# Substitutions in a minibinder against a Blastomyces Kp4 protein

The target is a killer toxin Kp4 domain-containing protein from Blastomyces.

Target sequence: MKITTILSTAALALLSTSTSTTALGTNCRGKDECNTTGCQLSELEATIARMPTYKKFKPGQEIACCTPGTPNGNGNGNGNGRGRLCAYTQHTNSEIPVLQLRHYVRGLYRHGCRRCGSFAFDGRDVFNGELTVDYRG

Starting binder sequence: QIRFNENGERPSRAFLRRMKRRYRRRGERLGFSEAGLAALDDMMEDLWELEPGLTEESFEEVMDSVVKSMAQ

The predicted pose of the binder on its target:
Amino acid sequence: MKITTILSTAALALLSTSTSTTALGTNCRGKDECNTTGCQLSELEATIARMPTYKKFKPGQEIACCTPGTPNGNGNGNGNGRGRLCAYTQHTNSEIPVLQLRHYVRGLYRHGCRRCGSFAFDGRDVFNGELTVDYRG
Amino acid sequence: QIRFNENGERPSRAFLRRMKRRYRRRGERLGFSEAGLAALDDMMEDLWELEPGLTEESFEEVMDSVVKSMAQ
Repeated sequence: MKITTILSTAALALLSTSTSTTALGTNCRGKDECNTTGCQLSELEATIARMPTYKKFKPGQEIACCTPGTPNGNGNGNGNGRGRLCAYTQHTNSEIPVLQLRHYVRGLYRHGCRRCGSFAFDGRDVFNGELTVDYRG
Repeated sequence: QIRFNENGERPSRAFLRRMKRRYRRRGERLGFSEAGLAALDDMMEDLWELEPGLTEESFEEVMDSVVKSMAQ
């Protein structure tokens, strides 16, 4: 009876509640508003890619923000109440150069993030330092 | 002191290869994951390729700072 073996095994195994992503590793989490902003991670990546690699940012300093605006991308403000998507560092006391920040943002994109997320500097644990992209109102 | 085009003369590819080996060994001793080591390699490639005015000394200065911040 060919039909009985397929249905029960595949569906349940794929949908089991796996906590396989480490809560402390690189992730795509953020505020719920990440899904409602028109900004995308790729816009922040492009902005950071134009910066000098030796420029450094202090802990928590906003490195780049994208503001939802006109289709031209002219946003320069609070994006008509939709807020901003910003990149900044957390869990570090170091100034971080753009050279690193570029690759952390690319790392988020490669991880599958499209809007918000946190990239662990050592690729292992965000509490040893991270680049964060999150919504800011 | 402008001696070259806007990008200046850069360290050789042989230098880059030596530095990738050095910093990979250092990252391994510091316990970086393969994702961290891969990011480190990519940073060195980009620094070497794209940074105008790069010298061997400034390359090492930048990469030492990178590793320090990754290991904190």

Every structure and binding outcome here is a prediction from a modeled interface, not a measurement.

Round 1. What do G31E and S33V, both in a loop of the starting binder, do to the complex? Prediction: They strongly destabilize it and are discarded. Originally, the G31 backbone hydrogen-bonds to target R124, and S33 to the backbone of target D122. The variant cannot be placed reliably, but the loop may need glycine's flexibility, serine's hydroxyl or both.

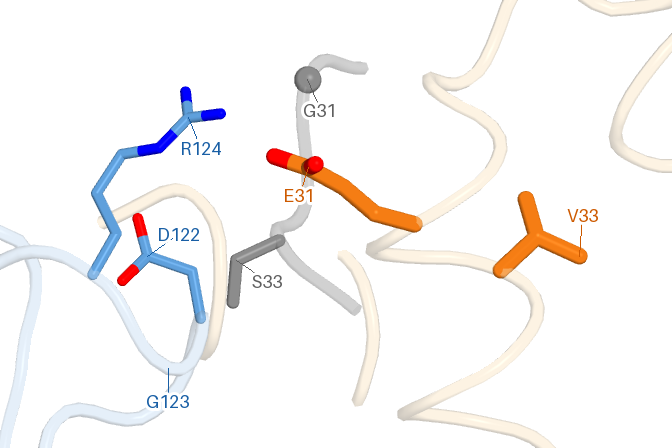
G31E and S33V laid onto the earlier pose, with old side chains gray, new ones orange and target D122, G123 and R124 blue. The close-ups each come from a single predicted structure, whose polar contacts are dashed; the discussion ignores those that don't recur across predictions.

Round 2. How does the binder fare with D46Q in helix 2 and V66T in helix 3? Prediction: The effect is about neutral, so the starting design stays. D46 hydrogen-bonds to target H103 and forms a salt bridge with target R106, whereas uncharged Q46 rests against R106 and hydrogen-bonds to it. Threonine, similar to valine in size, preserves the contact with target Q100.

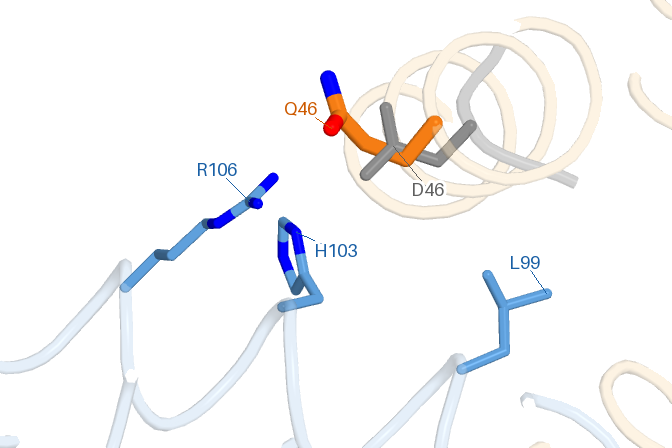
D46Q with target L99, H103 and R106.

Round 3. What happens with D46E alone? Prediction: Stability is essentially unchanged, and the substitution is not kept. The longer acid retains aspartate's interactions, adds a salt bridge to target R102 and lies against target L99 and H103. These extra contacts bring no evident benefit here.

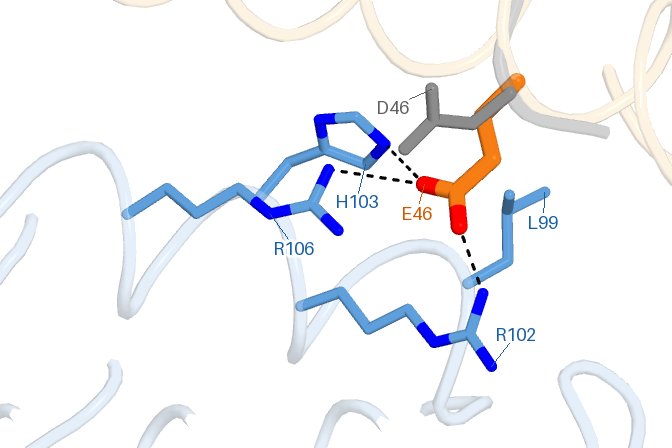
D46E beside target L99, R102, H103 and R106.

Round 4. What follows from pairing S33E in the loop with L47E in helix 2? Prediction: The effect is strongly negative, and neither is kept. The substitutions remove the hydroxyl that bonds to the target D122 backbone and put a charge where leucine meets hydrophobic target L99. Either could be costly, though the variant has no dependable pose to check.

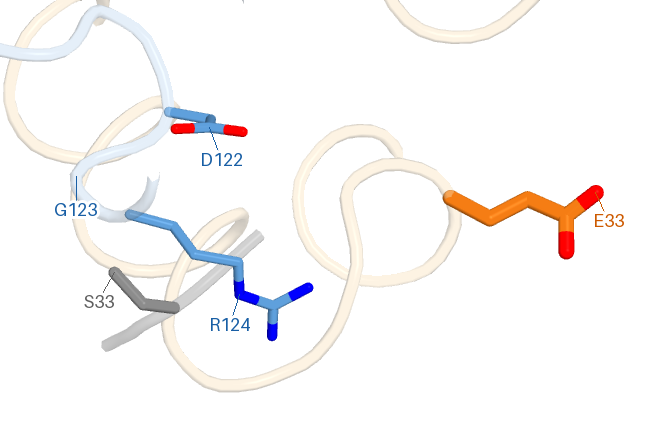
S33E laid onto the earlier pose, near target D122, G123 and R124.

Round 5. How do D46W in helix 2 and S69N in helix 3 affect stability? Prediction: They destabilize the complex and are dropped. Tryptophan cannot reproduce the salt bridge to target R106, and asparagine may fit poorly where serine hydrogen-bonds to target Q100. The new arrangement is uncertain, and the two effects cannot be separated.

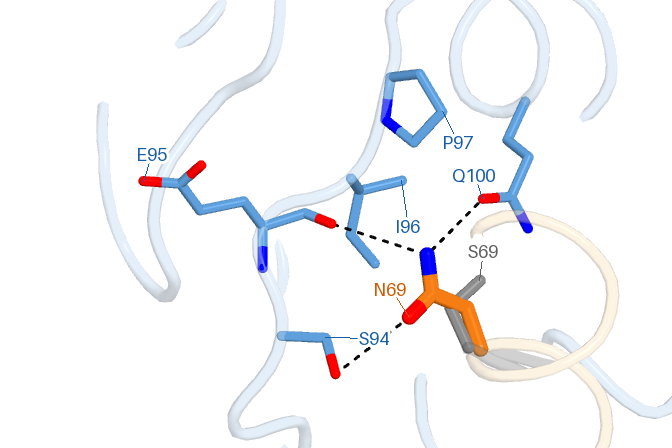
S69N with target S94, E95, I96, P97 and Q100.

Round 6. What does M70Q in helix 3 do? Prediction: Its effect is negative, so methionine stays. M70 lies against the ring of target F121, which probably suits a nonpolar side chain better than an amide. The model does not settle on a position for the variant.

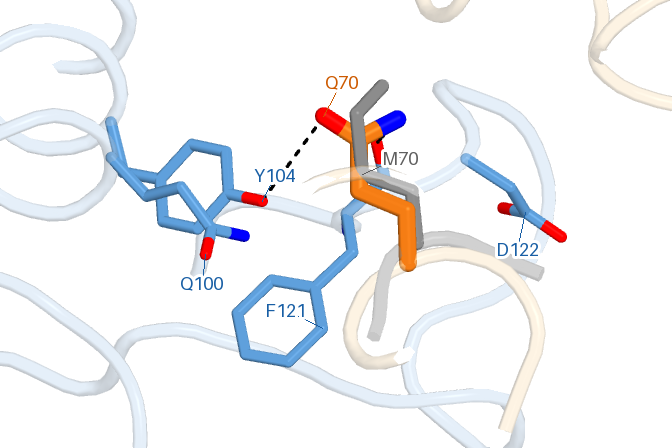
M70Q with target Q100, Y104, F121 and D122.

Round 7. How does the complex respond to A35E in helix 2? Prediction: It is strongly stabilized, making this the best design so far. A35 has no consistent target partner, and E35 only grazes target T26, H111 and G123, which hardly explains the gain. The benefit may be indirect: binder S33 now sits against target G123, and binder D46 gains a salt bridge to target R102.

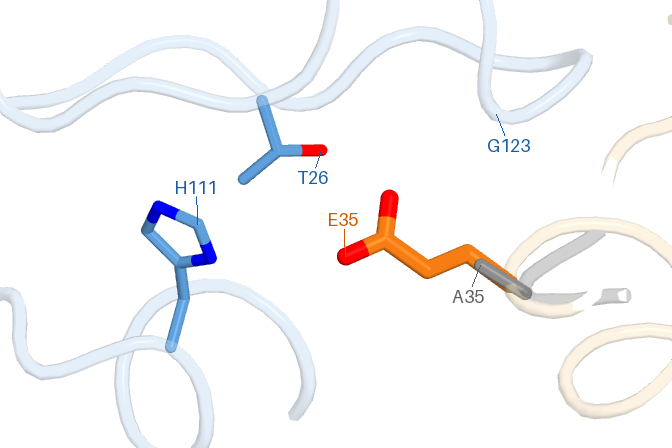
A35E near target T26, H111 and G123.

Round 8. With E35 carried forward, what do D42E and D46S in helix 2 do? Prediction: Together they destabilize the complex and are set aside. E42 keeps aspartate's contact with target H103 and salt bridge to target R110, adding a hydrogen bond to H103. S46 also bonds to H103, but gives up the salt bridges to target R102 and R106, a plausible source of the loss.

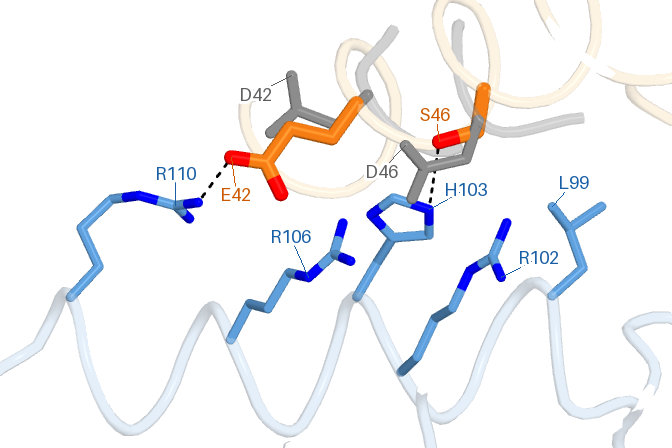
D42E and D46S with target L99, R102, H103, R106 and R110.

Round 9. What comes of combining P11L, in a loop, with D46E? Prediction: The effect is strongly positive, and both join the best design so far. Neither proline nor leucine at position 11 steadily contacts the target. E46 keeps the salt bridges to target R102 and R106, and its extra methylene may help it reach target L99. Binder I2 and F4 also gain contact with target Y54. This round alone cannot divide the credit.

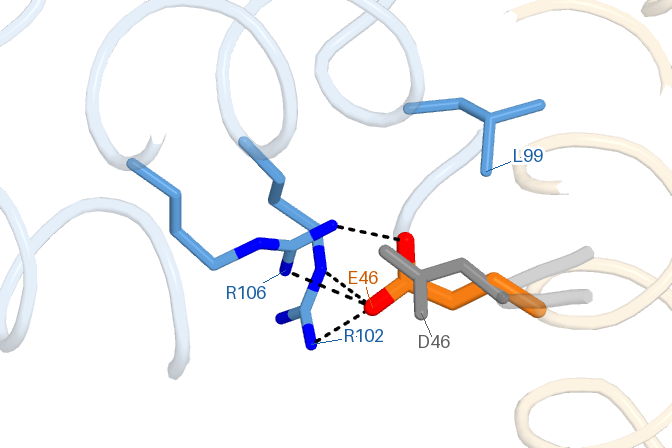
D46E with target L99, R102 and R106.

Round 10. What if E46D restores aspartate while L11 remains? Prediction: The complex is strongly destabilized, so E46 stays. The shorter acid holds target R106 and hydrogen-bonds to target H103, but loses target L99 and R102. Glutamate's reach therefore appears important in this design. Since the same choice is neutral in round 3, its value seems to depend on the surrounding sequence.

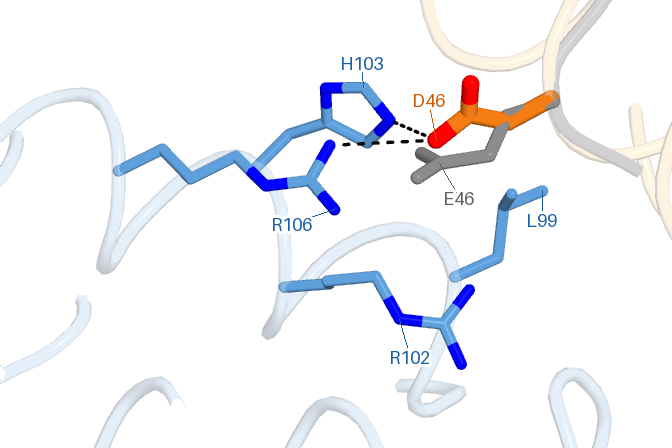
E46D beside target L99, R102, H103 and R106.

Round 11. How do V62L and V66N in helix 3 fare? Prediction: Their effect is strongly negative, and both are discarded. V62 touches target Y54, while L62 finds no steady partner. N66 stays against target Q100 and adds a hydrogen bond to it. Binder I2 and F4 also lose Y54, suggesting that disturbed nonpolar packing outweighs the added bond.

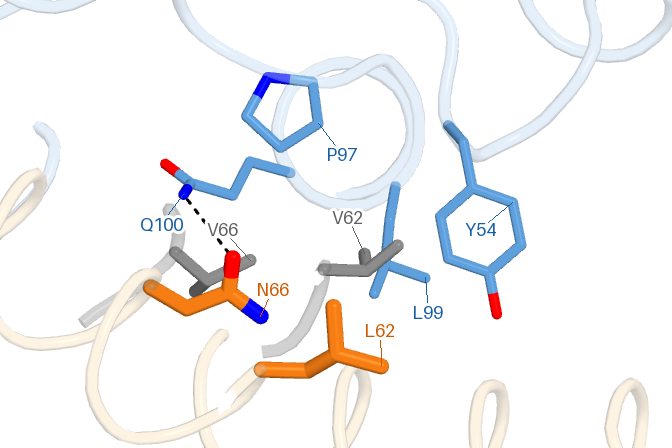
V62L and V66N with target Y54, P97, L99 and Q100.

Round 12. What is the effect of E35D and M43A in helix 2? Prediction: They strongly destabilize the complex and are not kept. Either acid at position 35 merely brushes target G123. M43 spans target L99, Q100 and H103, whereas alanine rests only against L99 and makes a backbone hydrogen bond to H103. Lost packing is a likely cause, although E35D may contribute.

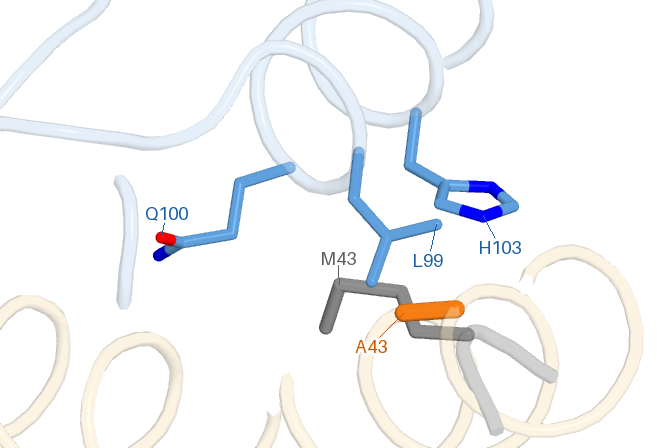
M43A with target L99, Q100 and H103.

Round 13. What do E60Q and V66Y in helix 3 do? Prediction: They stabilize the complex, giving a new best design so far. Position 60 has no steady target contact before or after. Where valine meets only target Q100, tyrosine also covers target H103 and Y104 and hydrogen-bonds to H103, which may explain the gain. The binder shifts, and its E46 acquires a salt bridge to target R110.

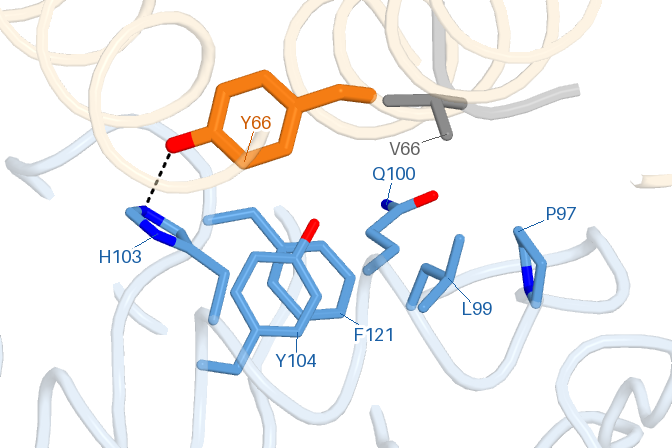
V66Y with target P97, L99, Q100, H103, Y104 and F121.

Round 14. How does this design respond to F4R in a loop and L50S in helix 2? Prediction: The effect is strongly negative, so both are dropped. F4 rests against target T53 and L50 against target R106, but R4 has no consistent partner and S50 only skims target L99. The pose moves, and the salt bridges from binder E46 and E51 to target R110 and R102, respectively, disappear. The hydrophobic residues may help hold those charges in line.

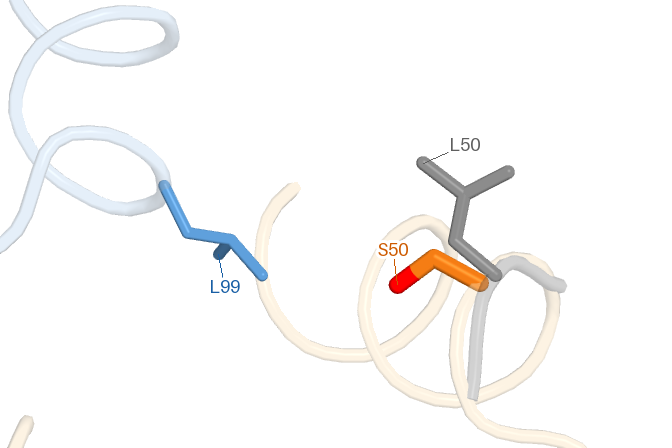
L50S near target L99, with the old binder laid onto the new pose.

Round 15. What happens with I2N and Q72T, at opposite ends of the binder? Prediction: The pair strongly destabilizes the complex and is rejected. I2 touches target T53, while Q72 hydrogen-bonds to target T92 and the backbones of target H91 and N128. No reliable pose emerges, but asparagine may be too polar for the first role, or threonine too short for the second.

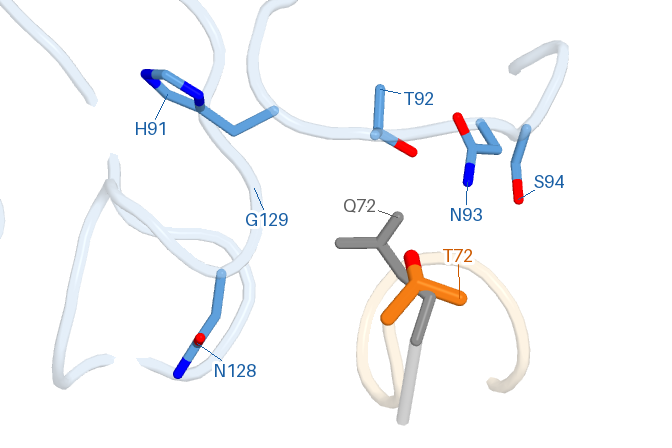
Q72T with target H91, T92, N93, S94, N128 and G129.

Round 16. What does Y66T do on its own? Prediction: It destabilizes the complex, so tyrosine stays. Threonine still meets target Q100 but loses target H103 and Y104. The binder shifts, and its E46 loses the salt bridge to target R110. Because binder Q60 is unchanged, this supports a role for tyrosine in the gain of round 13.

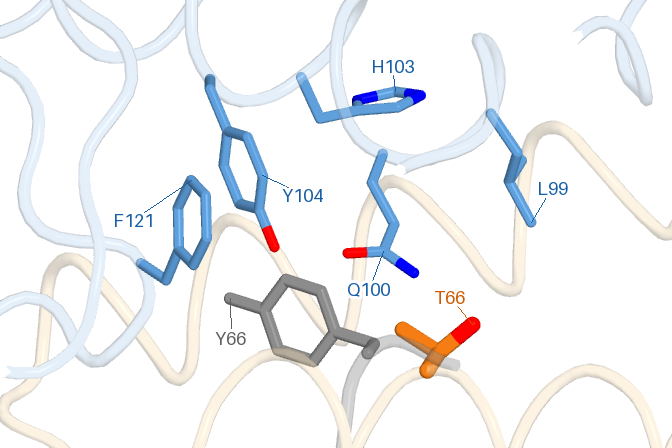
Y66T with target L99, Q100, H103, Y104 and F121.

Round 17. How does M70W in helix 3 fare? Prediction: Its effect is strongly negative, and it is not kept. In the best design so far, M70 lies against target D122. A rigid indole may not fit where flexible methionine does, though the variant's placement is too uncertain to show a clash.

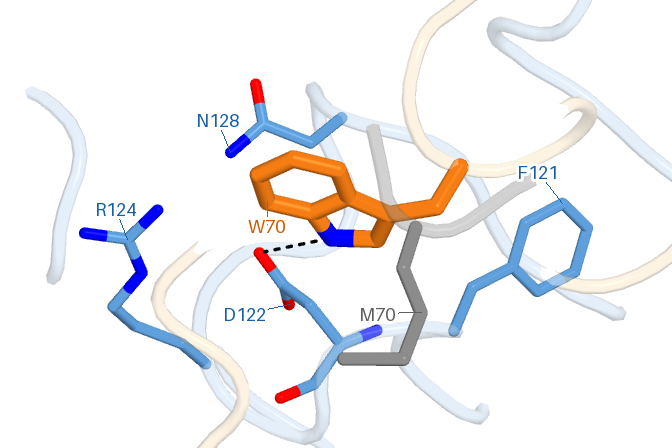
M70W with target F121, D122, R124 and N128.

Round 18. What results from S65K and Y66F in helix 3? Prediction: The complex is strongly destabilized, and neither is carried forward. S65 sits against target P97 and hydrogen-bonds to target Q100, where lysine may be too long. Phenylalanine keeps a ring but lacks tyrosine's hydroxyl for bonding to target H103. With both changed and no trustworthy pose, the cause remains open.

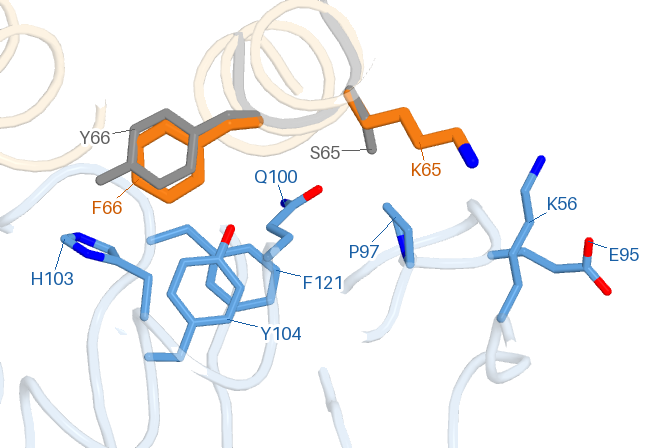
S65K and Y66F laid onto the earlier pose, with target K56, E95, P97, Q100, H103, Y104 and F121.

The best design overall comes from round 13 and carries P11L, A35E, D46E, E60Q and V66Y. It is predicted to form a far more stable complex than the starting binder, with a confidently modeled interface.

Final binder sequence: QIRFNENGERLSRAFLRRMKRRYRRRGERLGFSEEGLAALDDMMEELWELEPGLTEESFQEVMDSYVKSMAQ

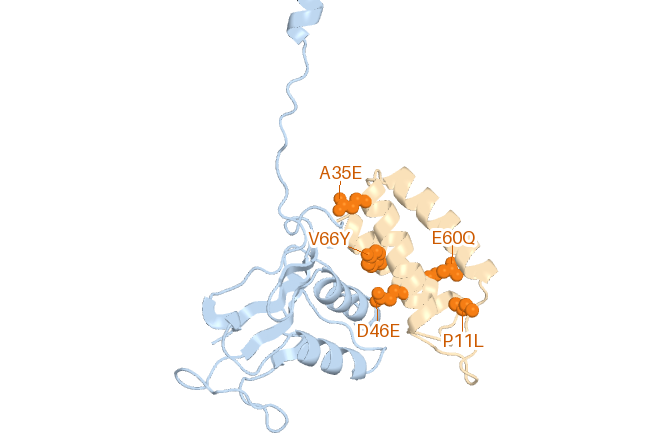
The whole final complex, with the target pale blue, the binder pale orange and side chains that differ from the start as orange spheres.

The predictions favor a binder that covers the target helix from L99 to R110 with acids and nonpolar side chains. In the final pose, binder E46 pairs with target R106 and R110, and binder E51 with target R102. Tyrosine suits binder position 66, offering a broad ring and a hydroxyl to the patch around target H103. Hydrophobic binder residues M43, L47, L50 and V62 line the same helix, while I2 and F4 meet target T53. Glutamate is also favored at binder position 35, despite little direct contact.

Around this core, the predictions favor keeping the binder's small G31 and S33, serines at 65 and 69 for hydrogen bonds to target Q100, flexible methionine at 70, and glutamine at 72 to reach the target's loop backbone. The clearest things to avoid in the final binder are aspartate at 46, threonine at 66, and glutamine or tryptophan at 70. Shrinking the hydrophobic residues, making them polar or enlarging the small ones also looks unfavorable, though that evidence comes from paired substitutions.